A phenylalanine, set on a helix among small aliphatic and acidic side chains, marked the binding site on the target, an MmcQ/YjbR family DNA-binding protein. The starting design was a helical minibinder of 82 residues. All structures and binding effects described here were predicted by computation, and none was measured.

Target sequence: MSDSDTLRELALALPHTSERSSYGTPRFRVKDKLFARLKEDGVTAAIRMNMDQREVFCAAEPEKYHYTPHYAGSPMVLVTLAAVSREEMENLLLEAWLFVAPKRVRDEFAATLAANATTQE

Starting binder sequence: QLIEYFERSVGFILRRAAKAARSRKVNRRLRRAIHRLAKRIVRRFIAIGRLIETEEEQEEYDRFLRIFRPHIERIYRRLRRQ

Predicted structure:
């Protein structure tokens, strides 16, 4: 299952991603755009998510995903880290990264995946 | 592979959409959210199709569509009954 170290490791593995701590909590950005942060409780992450997807995920798996009134109008979901696997965390962070990453960065990422597939054969 | 990457992402989202749609209590808000999410998935399929350059990629894409189309249809059928 996941914890704060898992969050940090997987977020920083994404291209052009940097970590900046503000007010004692890690924040992860792609080209200045926040896509994930650790909450002060150390066990919850706030991750960018399309609001329709958030409704679906919270309904499907309420033990993993929720949001509070503070976030109701914002495209963020609260994730219980201990409830999600490493693979699930990879998917969440990638979707969040894609949600906010500039087109040029997304295109470079796609090109990198194509090149790696060719090399690995 | 790029195609495998998108397939994993789509599968991740679709499994949650299907679970939400199986709820005995799907309200109007959740139904609209599931519907709009399905539209985003279709747009992603279209975008993936534009990236295909080889017969191998086309075969993988066609196989992916055959696997996931019934799941999308099942979601819509459940939404209509509610």
């Amino acid at each position: 299952m996941s914890d704060s170290d898992t969050l940090r490791e997987l977020a920083l593995a994404l291209p052009h991603t940097s970590e900046r701590s503000s007010y004692g909590t890690p924040r992860f950005r792609v080209k200045d755009k926040l896509f994930a942060r650790l909450k002060e409780d150390g066990v919850t992450a706030a991750i960018r998510m399309n609001m329709d997807q958030r409704e679906v995920f919270c309904a499907a798996e309420p033990e993993k995903y929720h949001y509070t009134p503070h976030y109701a109008g914002s495209p963020m979901v609260l994730v219980t880290l201990a409830a999600v696997s490493r693979e699930e965390m990879e998917n969440l962070l990638l979707e969040a990264w894609l949600f906010v990453a500039p087109k040029r960065v997304r295109d470079e990422f796609a090109a990198t995946l194509a090149a790696n597939a060719t090399t690995q054969e | 592979q790029l195609i495998e990457y998108f397939e994993r992402s789509v599968g991740f989202i679709l499994r949650r959409a299907a679970k939400a749609a199986r709820s005995r209590k799907v309200n109007r808000r959740l139904r609209r959210a599931i519907h709009r999410l399905a539209k985003r998935i279709v747009r992603r399929f279209i975008a993936i199709g534009r990236l295909i350059e080889t017969e191998e990629e086309q075969e993988e894409y066609d196989r992916f569509l055959r696997i996931f189309r019934p799941h999308i249809e099942r979601i819509y059928r459940r939404l209509r009954r509610q």

The binder's first helix laid Phe12 against target Phe57 and Leu92, and Tyr5 against target Leu94, Phe109 and Leu113. Its second helix covered target Val56 and paired arginines with target Asp52, Glu55 and Glu95. Each step mutated the working design, the best binder up to that point, and was compared with it.

Step 1 introduced F12L+A33V+R36Q. Binder Phe12 had rested against target Phe57, Glu88, Asn91 and Leu92, Ala33 had touched target Asp52 and Glu55, and Arg36 had formed a salt bridge with Asp52. The variant was predicted to bind much more weakly and was dropped. No reliable pose emerged, so the smaller hydrophobic side chain, the added bulk and the lost charge all remained possible causes.

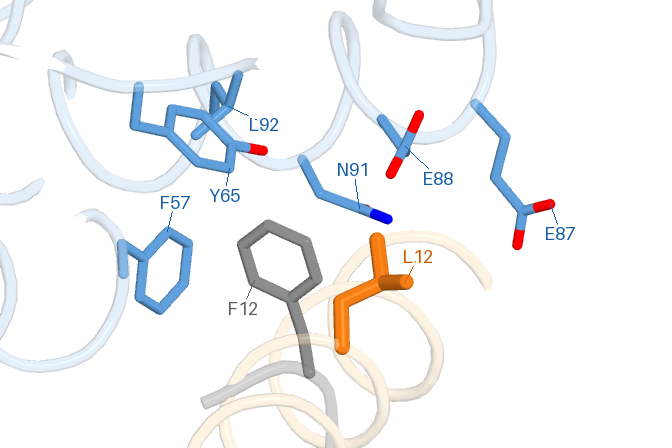
F12L is shown near target Phe57, Glu88, Asn91 and Leu92, with the old side chain gray, the new one orange and target residues blue. The close-ups each come from a single predicted structure, whose polar contacts are dashed; a bond that most other predictions lack is treated as absent in the text.

Step 2 combined Q1G+F64A. The binder's terminal Gln1 had leaned on target Ala117, while Phe64, in its third helix, had no lasting target contact. Tighter binding was predicted, and both mutations entered the working design. Gly1 only grazed target Leu113 and Ala117, and Ala64 made no regular contact, so the interface did not explain the gain.

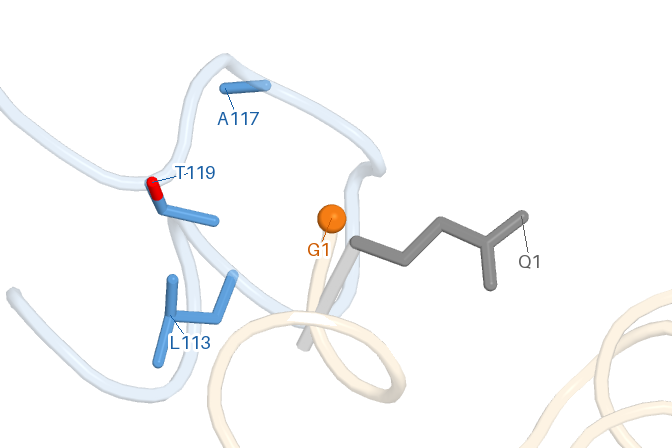
Q1G is shown with target Leu113, Ala117 and Thr119.

Step 3 tested E57P in the binder's third helix, where Glu57 had brushed target Ala114. This design was predicted to bind more weakly and was not kept. Pro57 lost that light contact, although binder Ile13 settled against target Glu95. Proline lacks a backbone amide hydrogen and may have disturbed the local helix geometry.

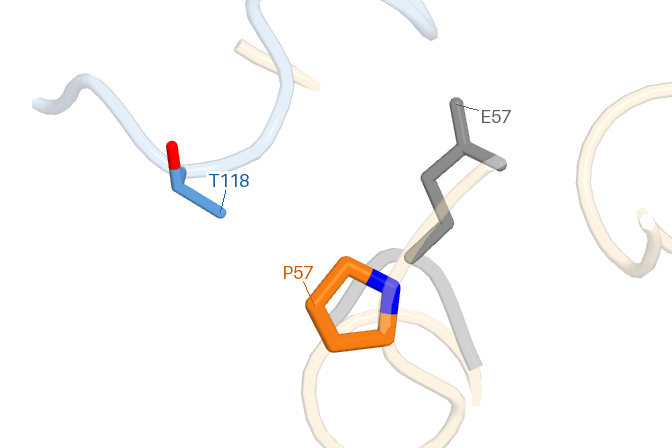
E57P is shown near target Thr118, with the old binder laid onto the new pose.

In step 4, K19Y+R36Y replaced two basic binder residues. Lys19 had touched target Ala60 and hydrogen-bonded to its backbone, and Arg36 had paired with target Asp52. Predicted binding became much weaker, and the pair was discarded. Tyr19 still lay against Ala60, and Tyr36 against target Asn50 and Asp52, but the hydrogen bond and salt bridge were gone. Binder Arg40 also left Asn50 and paired with target Glu95. Aromatic contact was probably a poor substitute for the original polar interactions.

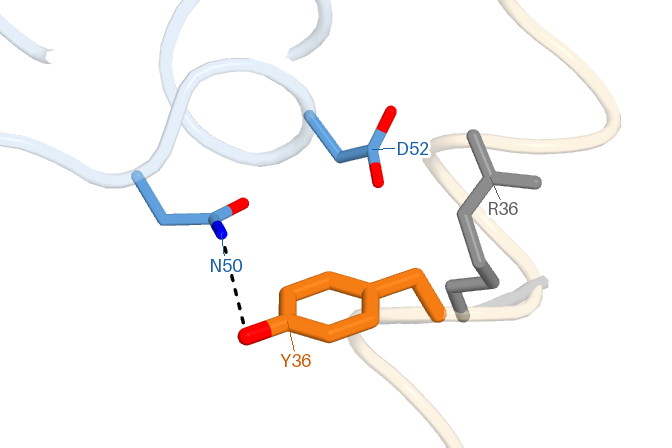
R36Y is shown with target Asn50 and Asp52.

Step 5 brought I13V+R29Y+R44P. Binder Ile13 had lightly contacted target Gln53, Phe57 and Glu95, while Arg29 and Arg44 had formed salt bridges with target Glu55 and Glu95, respectively. The variant was predicted to bind far more weakly and was set aside. Val13 sat against Phe57 and Tyr29 against Glu55, but Pro44 had no stable partner, and binder Ser9 lost its hydrogen bond to Glu95. The missing charge pairs and a proline within the second helix could each have contributed.

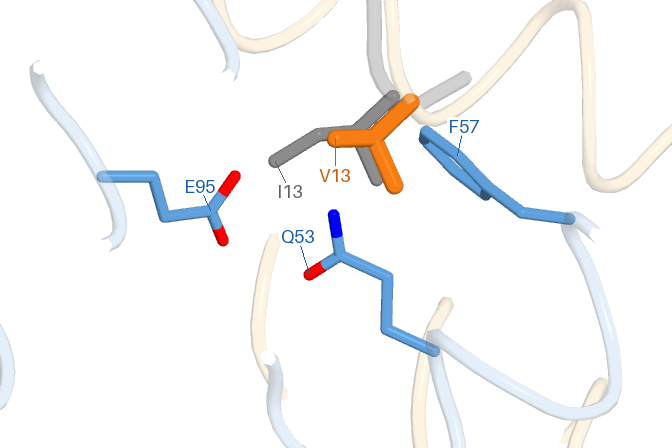
I13V is shown with target Gln53, Phe57 and Glu95.

Step 6 made the single mutation L37R in the binder's second helix, where Leu37 had covered target Gln53 and Val56. Much weaker binding was predicted, so leucine stayed. Arg37 lay along target Asp52 and Gln53 without forming a salt bridge and no longer touched Val56, while binder Arg40 lost target Asn50. Even beside an acidic residue, this position appeared to need a nonpolar side chain to cover the valine.

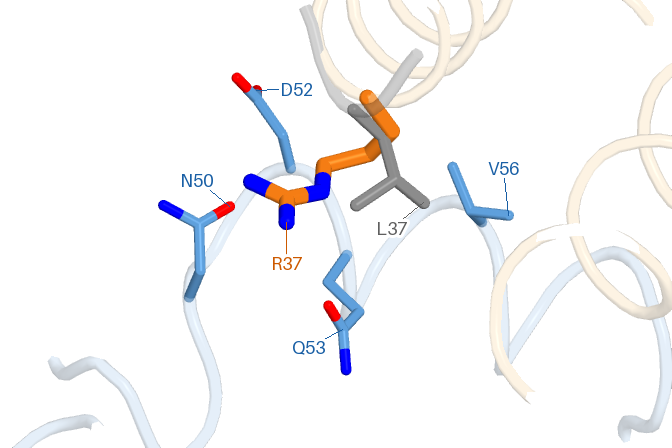
L37R is shown with target Asn50, Asp52, Gln53 and Val56.

Step 7 examined S9N in the first helix, where binder Ser9 had hydrogen-bonded to target Glu95. The variant was predicted to bind more tightly and became the working design. Asn9 hydrogen-bonded to target Asn91 instead and rested against target Leu94. Binder Ile13 also closed onto target Phe57 and Glu95, and Leu51 reached target Ala110. The longer amide side chain probably supplied a polar bond and surface contact together, seating the helix more snugly.

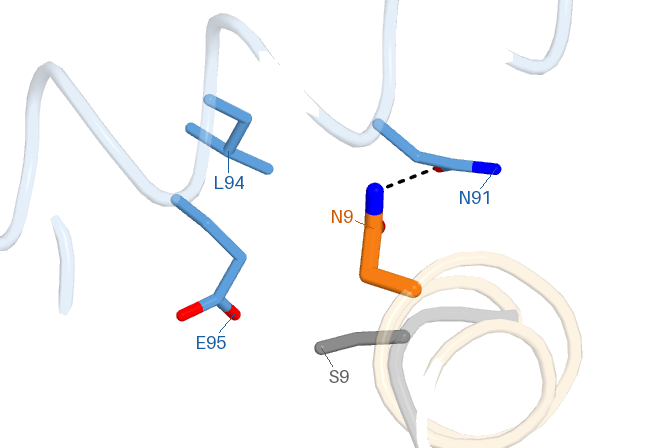
S9N is shown with target Asn91, Leu94 and Glu95.

In step 8, R44Q was applied to the binder arginine that had paired with target Glu95. The prediction was for weaker binding, and Arg44 was retained. Gln44 found no consistent partner, and binder Asn9 lost contact with target Leu94, although Arg40 gained a hydrogen bond to target Gln53. A shorter, neutral side chain apparently could not replace the reach and charge of arginine.

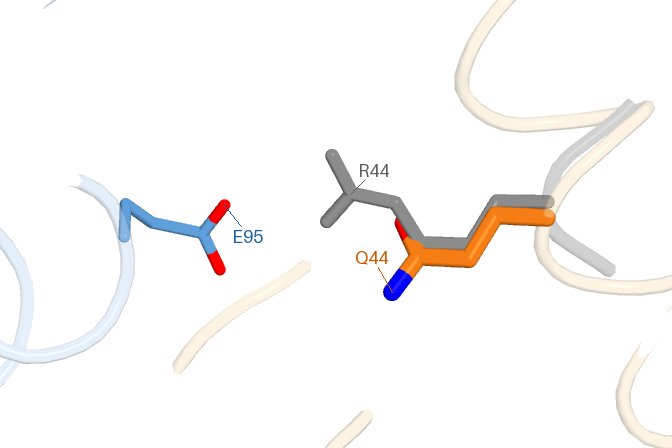
R44Q is shown with target Glu95.

Step 9 introduced K19G+R36D at the binder residues that had bonded to the backbone of target Ala60 and the carboxylate of target Asp52. The design was predicted to bind much more weakly and was rejected. Gly19 made no lasting contact, and Asp36 placed a negative charge beside Asp52. Binder Arg16 and Leu51 also drew away from target Glu61 and Ala110, respectively. Repulsion and a helix-weakening glycine were both plausible causes. As in step 4, the two positions changed together and could not be assessed separately.

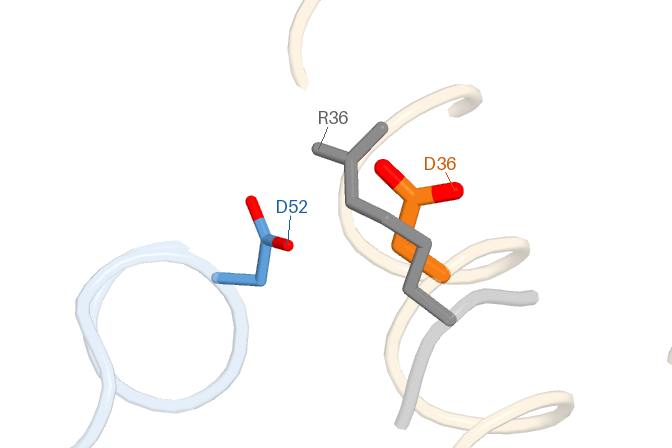
R36D is shown with target Asp52.

Step 10 combined G1L+R8N. Binder Gly1 had skimmed target Leu113 and Thr119, and Arg8 had formed salt bridges with target Glu87 and Glu90. Predicted binding was essentially unchanged, and the working design stayed as it was. Leu1 lay against target Thr112 and Leu113, while Asn8 exchanged the salt bridges for a backbone hydrogen bond with target Asn91. Gains and losses may have cancelled, or neither position may have contributed much.

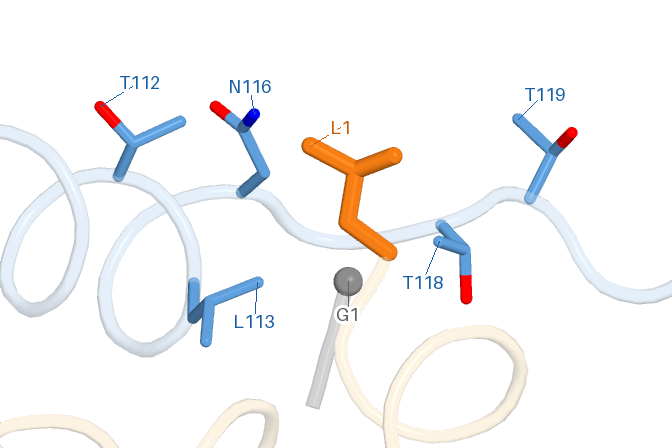
G1L is shown with target Thr112, Leu113, Asn116, Thr118 and Thr119.

Step 11 tested K19L+L37W+E60R. Binder Lys19 had bonded to target Ala60, Leu37 had covered target Gln53 and Val56, and Glu60 had grazed target Asn116. The variant was predicted to bind far more weakly and went no further. Its placement on the target was too uncertain to assign contacts. Tryptophan may have been too bulky for the space over Val56, and leucine could not supply the lysine side chain's hydrogen bond, but no cause was isolated.

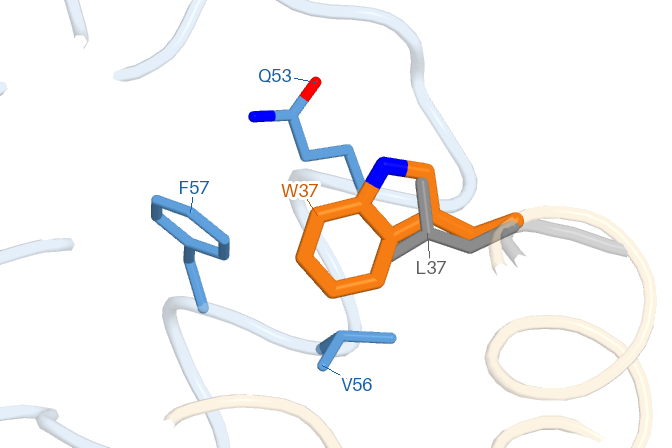
L37W is shown with target Gln53, Val56 and Phe57.

In step 12, G1K+R63V changed binder Gly1, lightly touching target Leu113 and Thr119, and Arg63, which had no regular target partner. Binding was predicted to weaken, and neither mutation was kept. Lys1 touched target Ala117 and hydrogen-bonded to the backbone of Thr119, while Val63 remained unengaged. Binder Asn9, however, lost its hydrogen bond to target Asn91, which may have outweighed the new contacts at the terminus.

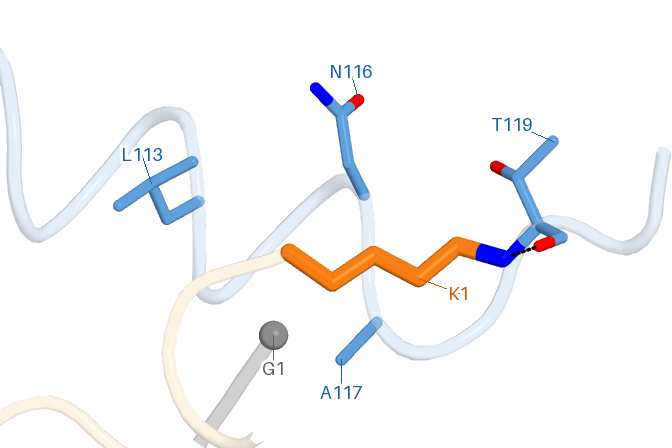
G1K is shown with target Leu113, Asn116, Ala117 and Thr119.

Step 13 made L37P+R44E+E56I. Binder Leu37 had lain over target Gln53 and Val56, Arg44 had paired with target Glu95, and Glu56 had no persistent target contact. Far weaker binding was predicted, and the variant was dropped. No dependable pose was obtained. Proline could have broken the second helix and Glu44 could have repelled Glu95, in line with the losses seen when these positions were mutated singly.

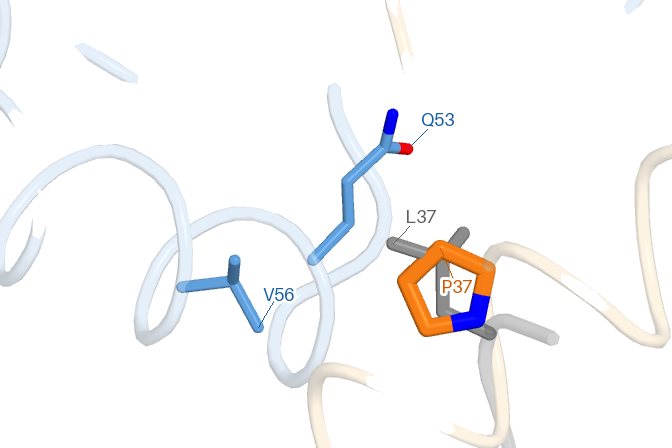
L37P is shown with target Gln53 and Val56.

Step 14 introduced R16H+L51F+E57Q, spanning all three binder helices. Arg16 had touched target Phe57, Ala60 and Glu61 and formed salt bridges with Glu61 and Glu88, but lay near the like charge of target Lys64. Binder Leu51 and Glu57 had rested on target Ala110 and Ala114, respectively. The variant was predicted to bind more tightly, and all three mutations were carried forward.

His16 kept the contacts with Phe57, Ala60 and Glu61, giving up the salt bridges along with the unfavorable approach to Lys64. Phe51 spread across target Asp107, Ala110 and Ala111, and binder Gln57 added a hydrogen bond to the backbone of Ala114. Binder Arg50 also paired with Asp107, though close to target Lys103. Broader coverage of this alanine-rich helix and relief of repulsion may both have helped, but no single mutation could be credited.

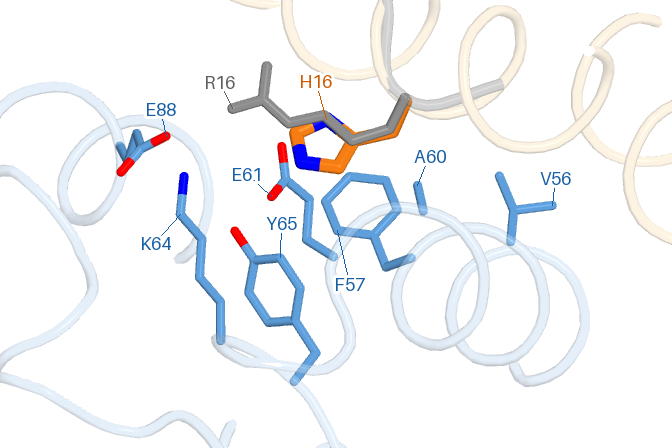
R16H is shown with target Val56, Phe57, Ala60, Glu61, Lys64, Tyr65 and Glu88.

Step 15 tested S23L in the loop after the binder's first helix, where Ser23 had no sustained target contact. The variant was predicted to bind about as tightly as the working design and was not adopted. Leu23 reached target Ala59, but this small contact at the rim apparently added little.

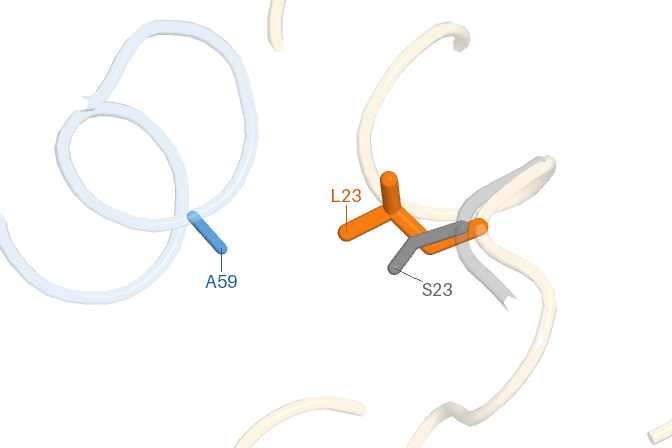
S23L is shown with target Ala59.

Step 16 combined I13T+R29K+Y76L. Binder Ile13 had sat against target Phe57 and Glu95, Arg29 had paired with target Glu55, and Tyr76 had no regular target contact. The result was weaker predicted binding, and the set was discarded. Lys29 preserved the salt bridge and Leu76 stayed off the interface, but Thr13 only brushed target Gln53 and Phe57. Binder Leu2, Tyr5 and Arg8 lost target Leu113, Phe109 and Glu87, respectively, although Asn9 gained a bond to Glu95. A smaller, more polar residue beside Phe57 may have loosened the first helix.

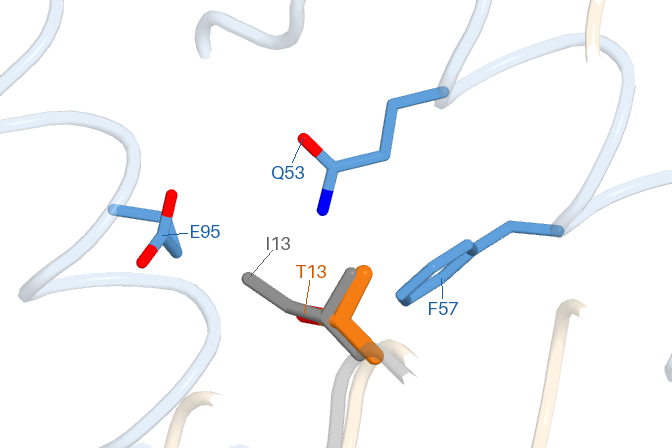
I13T is shown with target Gln53, Phe57 and Glu95.

In step 17, E4A changed a first-helix binder residue with no stable target partner. The design was predicted to bind more weakly, so Glu4 remained. Ala4 likewise made no lasting contact, yet binder Arg8 lost its salt bridge with target Glu87, and binder Gln57 its hydrogen bond to target Ala114. The effect seemed indirect, perhaps because Glu4 had helped orient Arg8 one helical turn away.

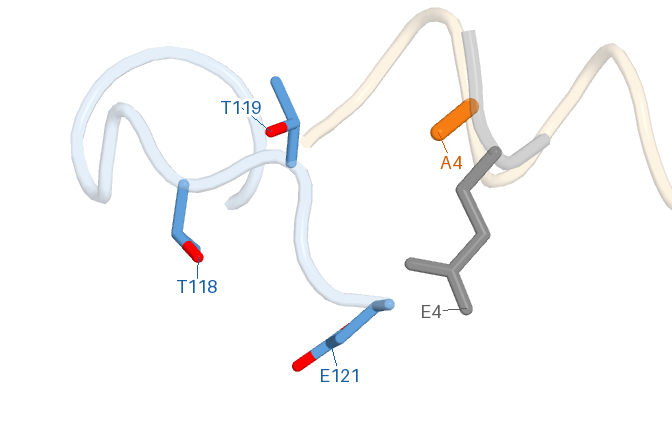
E4A is shown with target Thr118, Thr119 and Glu121.

Step 18 introduced A47G+E53Q at binder Ala47, in the second helix, and Glu53, in the following loop, neither of which had consistently touched the target. Weaker binding was predicted, and the pair was not retained. The new residues also stayed off the interface. Binder Leu2 lost target Leu113, and the hydrogen bond from Asn9 to target Asn91 gave way to a backbone bond involving Arg8. Glycine may have made the helix less rigid, though the contacts did not establish a cause.

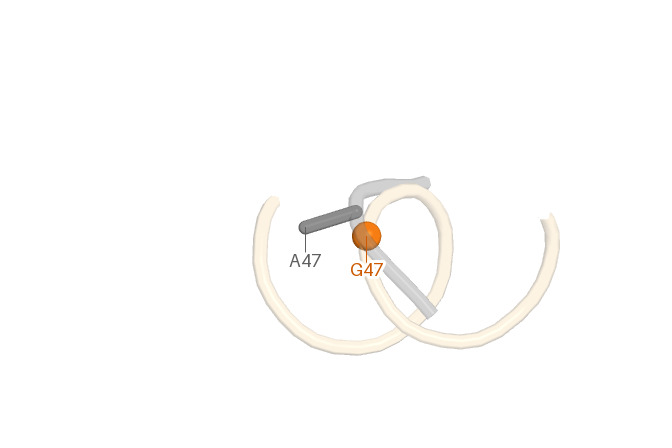
A47G is shown, with no target residue close enough to be drawn.

The best design overall came from step 14 and carried Q1G+S9N+R16H+L51F+E57Q+F64A. It was predicted to bind much more tightly than the starting design, with a confidently modelled interface.

Final binder sequence: GLIEYFERNVGFILRHAAKAARSRKVNRRLRRAIHRLAKRIVRRFIAIGRFIETEEQQEEYDRALRIFRPHIERIYRRLRRQ

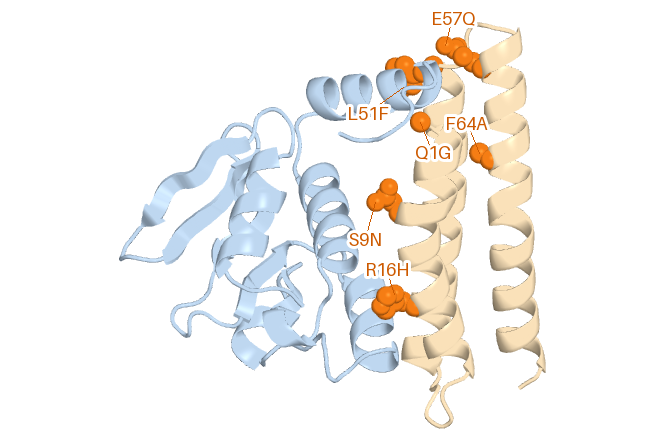
The final complex is shown with the target pale blue, the binder pale orange and the side chains that differ from the start as orange spheres.

Taken together, the predictions favored nonpolar cover for target Val56 and Phe57, supplied chiefly by binder Leu37, Phe12 and Ile13. Binder Tyr5 covered target Leu94, Phe109 and Leu113 but was never varied. Of these positions, only 37 was tested alone, and it preferred leucine to arginine. The clearest single gain came from asparagine at binder position 9, bonded to target Asn91. His16, Phe51 and Gln57 were favored as a group, placing a compact ring by target Phe57, an aromatic face over Ala110 and Ala111, and a hydrogen-bond donor at Ala114.

Around this core, the predictions favored long basic side chains: binder Arg44 opposite target Glu95 and, on evidence from combined mutations only, Arg36 at Asp52, Arg29 at Glu55 and Lys19 at the backbone of Ala60. They disfavored variants that put proline or glycine within helices, placed acids opposite target acids, or set charge or great bulk over Val56. Extra contacts at the rim brought no clear predicted benefit, and even residues off the interface, such as binder Glu4, could not be assumed free to change.